User: The target is Cytoplasmic protein, from Streptococcus.

Target sequence: MEIIDNLKLKKDFVGKFFYEQLGQAPRRVNGEAGNYQRHIVNNEKHGVFHIITPALSQTFQFDDELEIDGDCFFLEDTAWNGQDVAPAMNVLAKGFKRVGGNK

Starting binder: MSEYLFEKRASFILKFLVKNRELLFDSEKEFKDYVSKVLDRAKNSPYYASSPKLRILIKEYEDIIENN

In silico complex, binder last:
């Protein structure tokens, strides 16, 4: 049961971030089955957090500097912290763009 | 989902909304309306009757949005 739905985040709140790796993708997002990806990223503001997208054709390398492309939303989730399952910040987004990317 | 995990999720989300209200919402009305919706969902959860912690949490945030 979800306590929160479709809270739109401002892109300045999420900010720019650095790519770490792919994680284990959820099978469903907001009740809808699909081919999703979980991107593990970090920045100074939020520490390590996760961004869920549909499967992207792009691939990313460790320490690529990115920002969200398009709208993004808070996605509540839980994560194992070594002792217990705890709430974590997740972001739902459509994709990324590289910081300072070519036009 | 367990009662314990639901309590922790509710606490996290309510703290997150209050802490970041100026970045998340364009008006105090929008903030209060959204928090009220979250509180209503928590009240309608299967854990409301059995969890004193959840009831206390809900009352704390109801007081916050009523009193500014």
């Amino acid at each position: 049961m979800e306590i929160i739905d479709n809270l739109k985040l401002k892109k300045d709140f999420v900010g720019k971030f650095f790519y770490e790796q792919l994680g284990q993708a959820p099978r469903r997002v907001n009740g809808e089955a699909g081919n999703y990806q979980r991107h593990i990223v970090n920045n100074e503001k939020h520490g390590v957090f996760h961004i869920i997208t549909p499967a992207l054709s792009q691939t990313f390398q460790f320490d690529d500097e990115l920002e969200i492309d398009g709208d993004c939303f808070f996605l509540e989730d839980t994560a194992w912290n070594g002792q217990d399952v705890a709430p974590a910040m997740n972001v739902l987004a459509k994709g990324f763009k590289r910081v300072g990317g070519n036009k | 989902m367990s009662e314990y995990l639901f309590e922790k999720r509710a606490s996290f989300i309510l703290k997150f909304l209050v802490k970041n209200r100026e970045l998340l919402f364009d008006s105090e009305k929008e903030f209060k309306d959204y928090v009220s919706k979250v509180l209503d969902r928590a009240k309608n959860s299967p854990y409301y009757a059995s969890s004193p912690k959840l009831r206390i949490l809900i009352k704390e945030y109801e007081d916050i949005i009523e009193n500014n």

All structures and outcomes here are computed predictions, with no binding measurements behind them.

K29Q in the binder: keep or toss, binding-wise?

Model: Either, as predicted binding is about the same. Glutamine removes a positive charge from the binder's second helix, but neither version finds a reliable position on the target. The starting sequence remains the working design.

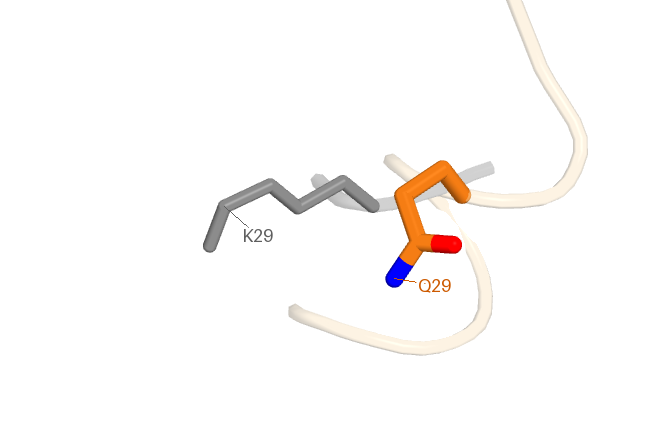
K29Q, with no target residue near enough to draw; close-ups show the old side chain in gray, the new one in orange and target residues in blue. Here and below, any dashes link polar atoms that lie close in one sampled model; some don't hold up in repeat predictions, and the text doesn't count them.

User: How does K8I change binding?

Model: It leaves predicted binding much as it is. The first helix trades a lysine for a branched hydrophobic residue, yet the binder's placement stays uncertain. The mutation is not carried forward.

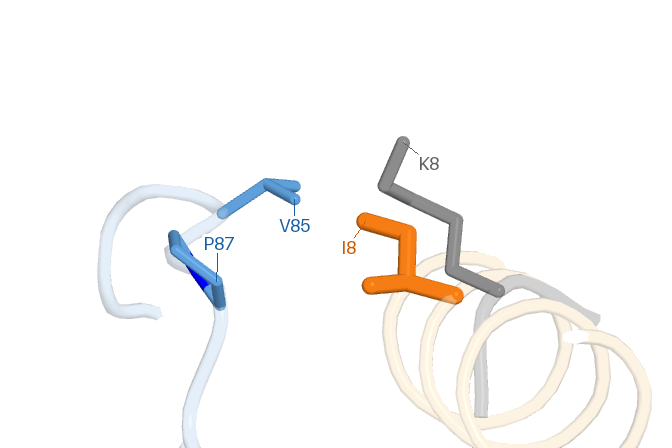
K8I, shown with target V85 and P87.

User: Does the N20D design bind more tightly than the working design?

Model: No, it is predicted to bind about as tightly. An amide in the first helix becomes an acid of similar size, and there is still no dependable pose from which to read contacts. N20 stays.

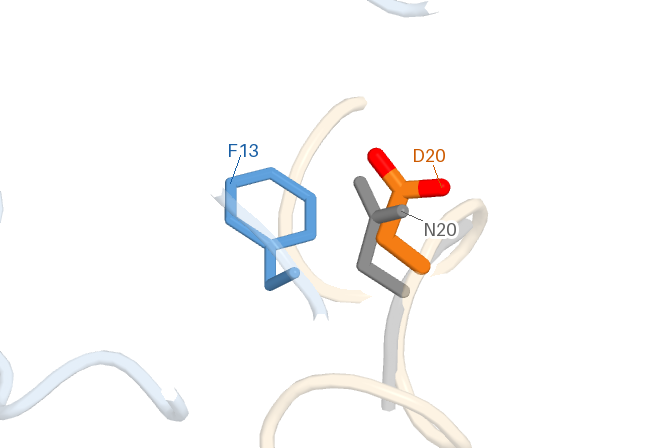
N20D, shown with target F13.

User: Does L23E compromise recognition of the target?

Model: No, predicted recognition improves greatly. With leucine at this first-helix position, the binder has no settled placement. With glutamate it has one, in which E23 forms a salt bridge with target K45 and rests against target F13. Glutamate probably suits the spot because its carbon stem can lie on the aromatic ring while its charged tip pairs with the lysine, which leucine cannot do. L23E enters the working design.

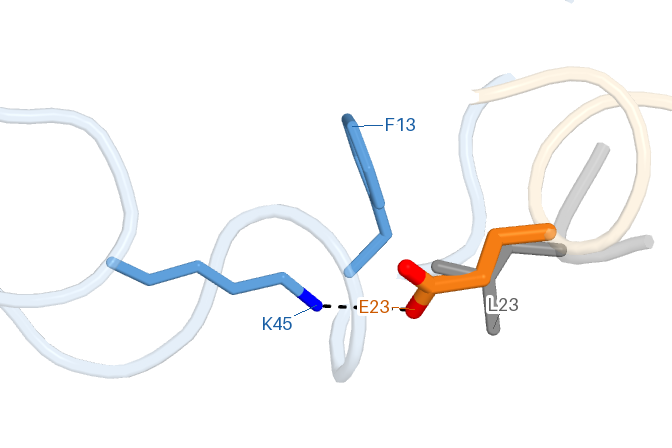
L23E, shown with target F13 and K45.

User: Does Y34F help or hurt?

Model: It hurts predicted binding. Y34, in the second helix, lies against target L7 and hydrogen-bonds to target E76. Phenylalanine keeps the L7 contact and adds target I4, but has no hydroxyl for the bond. The pose shifts: binder F6 reaches target I3, and binder I13 reaches target I3 and I4, while binder F12 leaves target P87 and binder R41 loses its salt bridge to E76. The hydroxyl may help hold the binder in register, so Y34 stays.

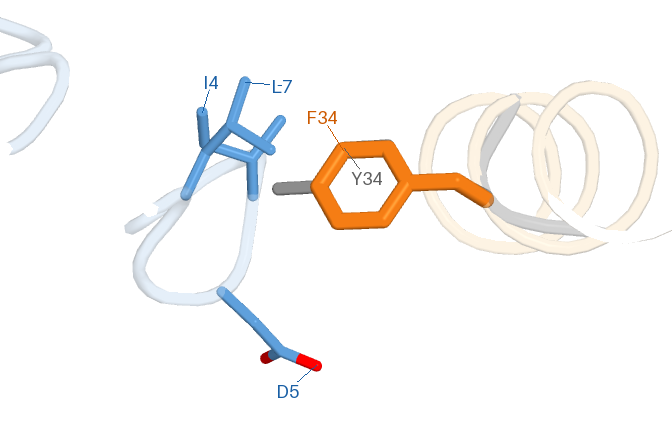
Y34F, with the old binder laid onto the new pose, shown with target I4, D5 and L7.

User: Does the K8A design retain less affinity than the working design?

Model: Yes, it is expected to retain less. Binder K8 only grazes target P87, and alanine makes no lasting contact. Binder K37 gains a salt bridge to target D5, so the contacts do not readily explain the decline. K8 is kept.

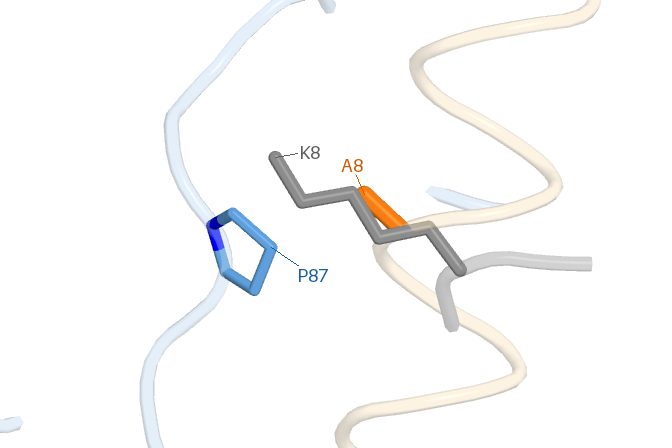
K8A, shown with target P87.

User: L5I: keep or toss for binding?

Model: Either; modelled binding hardly changes. L5, early in the first helix, has no consistent partner, whereas isoleucine leans on target W80 and V85. The added hydrophobic contact brings no clear benefit, and the working design keeps L5.

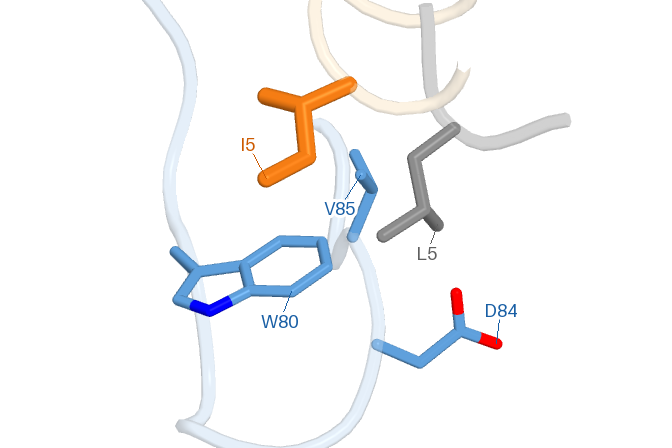
L5I, shown with target W80, D84 and V85.

User: Briefly, what does L17Y do to binding?

Model: It boosts predicted binding. L17, in the first helix, only brushes target L7 and F74. Tyrosine packs against target F74 and E76 and hydrogen-bonds to E76, while binder Y34 gives up its own bond to that glutamate. The gain plausibly comes from one side chain serving both neighbours, with a ring for the phenylalanine and a hydroxyl for the acid. The working design now carries L23E and L17Y.

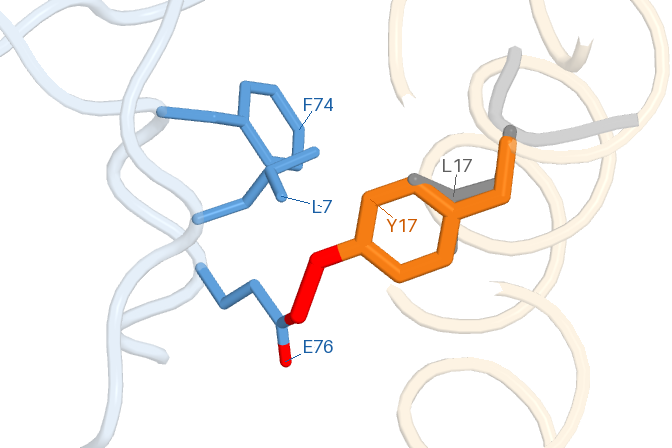
L17Y, shown with target L7, F74 and E76.

User: Does the F25Y design bind more tightly than the working design?

Model: No, far less tightly, according to the prediction. F25 sits in the loop after the first helix, against target L7. Tyrosine keeps that contact, but the pose moves and binder R9 comes to rest on target W80. A polar hydroxyl may be hard to accommodate at this hydrophobic spot, though the contacts alone do not establish why. F25 stays.

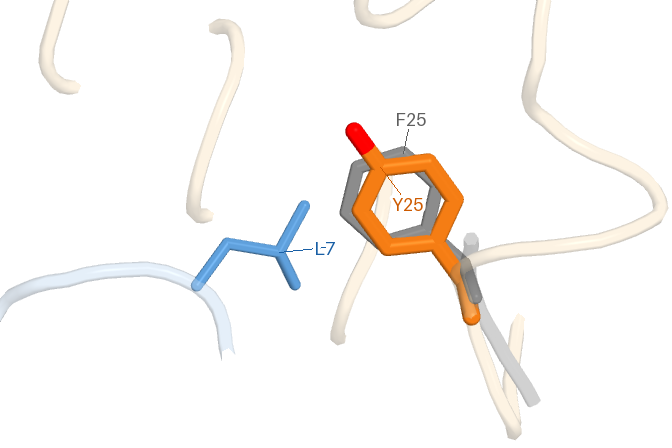
F25Y, shown with target L7.

User: Does L5Y compromise recognition?

Model: No, predicted recognition is essentially unaffected. In the current working design, L5 touches target W80. Tyrosine does too, and adds contact with target V85 and a hydrogen bond to target D77. Elsewhere, binder Y34 loses its hydrogen bond to the backbone of target D5. These changes may offset each other or simply matter little. L5 is retained.

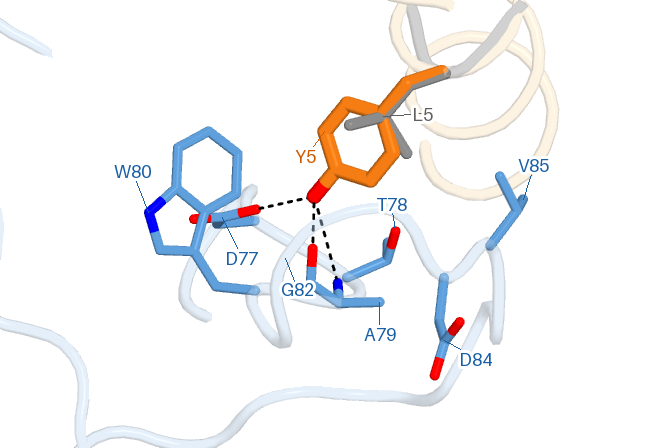
L5Y, shown with target residues including D77, W80 and V85.

User: Is R41K a help or a hindrance?

Model: A major hindrance to predicted binding. R41, in the second helix, forms a salt bridge with target E76, and so does lysine. The bond from binder Y34 to the target D5 backbone disappears, but L5Y loses it too without an overall cost. Arginine's longer reach and flat, forked tip may therefore hold E76 in a way that charge alone cannot. R41 stays.

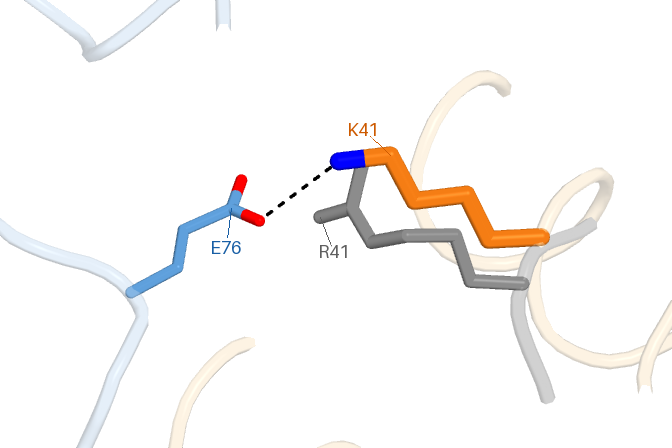
R41K, shown with target E76.

User: Does I13T leave the binder with less affinity than the working design has?

Model: Yes, its predicted affinity is lower. I13, in the first helix, sits against target F74 and E76. Threonine touches both as well, although binder Y34 again loses its bond to the target D5 backbone. Being smaller and more polar, threonine probably covers the F74 ring less well. The working design keeps I13.

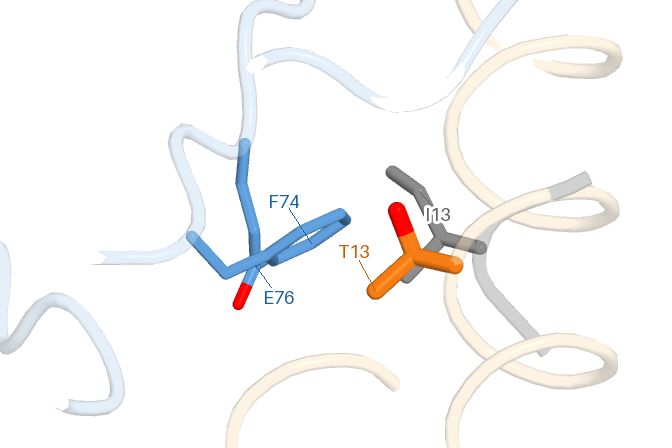
I13T, shown with target F74 and E76.

User: Y48F: keep or toss, as far as binding goes?

Model: Either; computed binding is about level. Position 48 lies in a binder loop, and neither ring makes sustained contact with the target, so the hydroxyl seems to have no job at the interface. Y48 is left in place.

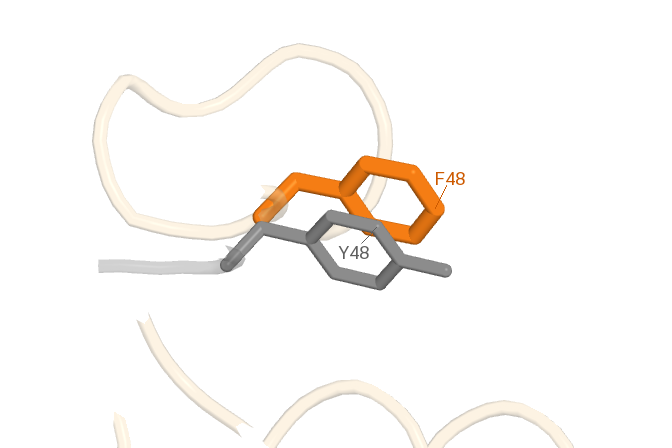
Y48F, with no target residue near enough to draw.

User: In short, how does K37R change binding?

Model: It leaves predicted binding roughly as is. Lysine and arginine at this second-helix position both just skim target D5. The swap preserves the charge and that marginal contact, and it is not adopted.

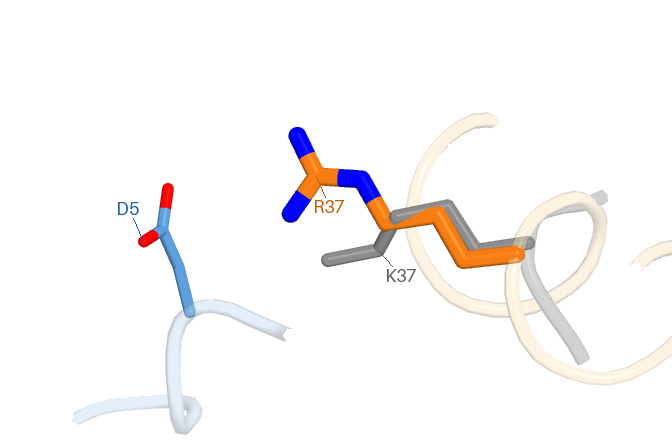
K37R, shown with target D5.

User: Does the R41M design hold the target more tightly than the working design?

Model: No, it is predicted to hold it much less tightly. Uncharged methionine cannot make arginine's salt bridge to target E76 and settles against target I3 instead. Binder Y34 also loses its bond to the target D5 backbone. Together with R41K, this suggests that the position needs both the charge and the shape of arginine, which stays.

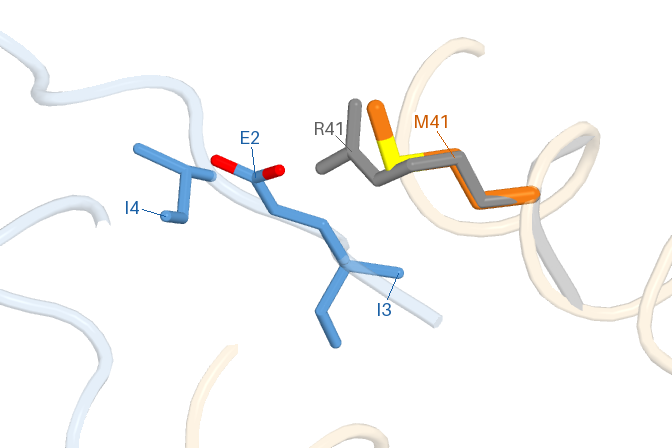
R41M, with the old binder laid onto the new pose, shown with target E2, I3 and I4.

User: Does L24W compromise recognition of the target?

Model: Yes, predicted recognition is severely compromised. L24, at the end of the first helix, nestles against target L7 and F13. With tryptophan, the binder can no longer be placed reliably. The double ring is probably too bulky for a space that leucine fits, so L24 is kept.

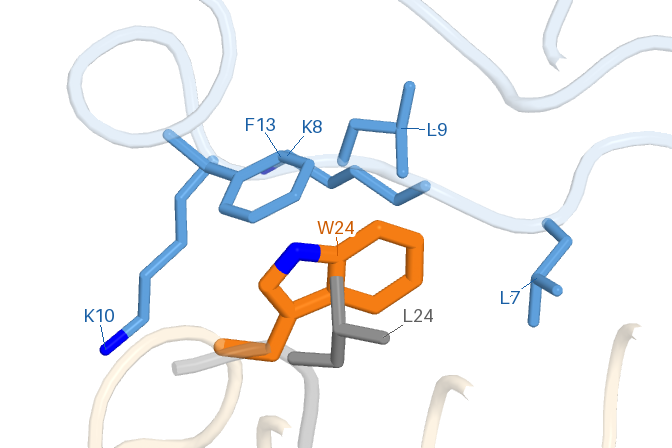
L24W, shown with target L7, K8, L9, K10 and F13.

User: Does Y17G help or hurt?

Model: It hurts predicted binding badly. Y17 lies against target F74 and E76 and hydrogen-bonds to E76. Glycine has no side chain to do either, and the pose becomes uncertain. Since the binder does dock with leucine here, glycine may do harm both by leaving a gap and by loosening the helix. Y17 stays.

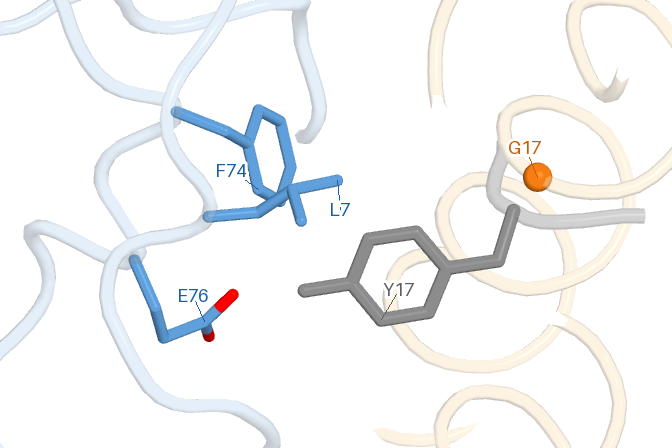
Y17G, shown with target L7, F74 and E76.

User: Which design is best overall?

Model: The one carrying L23E and L17Y. It is predicted to bind far better than the start, with a confidently modelled interface.

Final binder: MSEYLFEKRASFILKFYVKNREELFDSEKEFKDYVSKVLDRAKNSPYYASSPKLRILIKEYEDIIENN

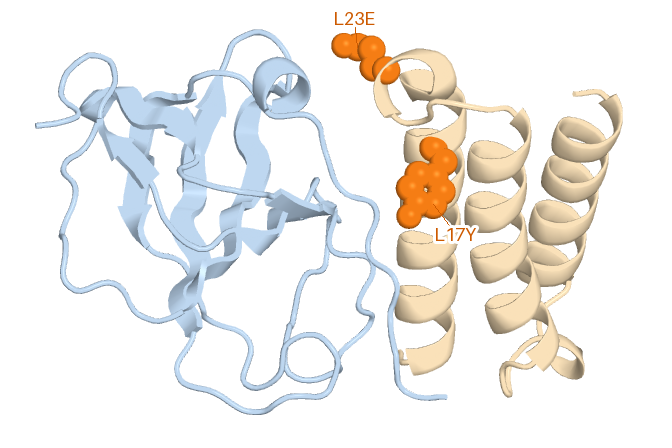
The whole final complex, with the target in pale blue, the binder in pale orange and the side chains from L23E and L17Y as orange spheres.

User: What does this target want from a binder?

Model: The predictions favor a hydrophobic helix face laid across a site made mostly of loops. Binder F12, I13, F16 and Y17 gather around target F74, with F12 and F16 also reaching target M89, though those two phenylalanines are untested by mutation. Position 13 prefers a nonpolar side chain, and position 17 a ring with a hydroxyl for target E76. Binder L24 and F25 cover target L7, where leucine's moderate size and phenylalanine's plain ring appear to fit.

Around that core, they favor specific polar partners: glutamate at 23 for target K45, arginine at 41 for target E76, and tyrosine at 34, which bonds to target D5 in the final design. Binder D26 also pairs with target K10, and lysine at binder position 8 fares better than alanine.

The changes to avoid are extra bulk at 24, a hydroxyl at 25, threonine at 13, glycine at 17, loss of the hydroxyl at 34, and replacing R41 even with lysine. The substitutions at 5, 37 and 48 make little predicted difference, even where they add contacts.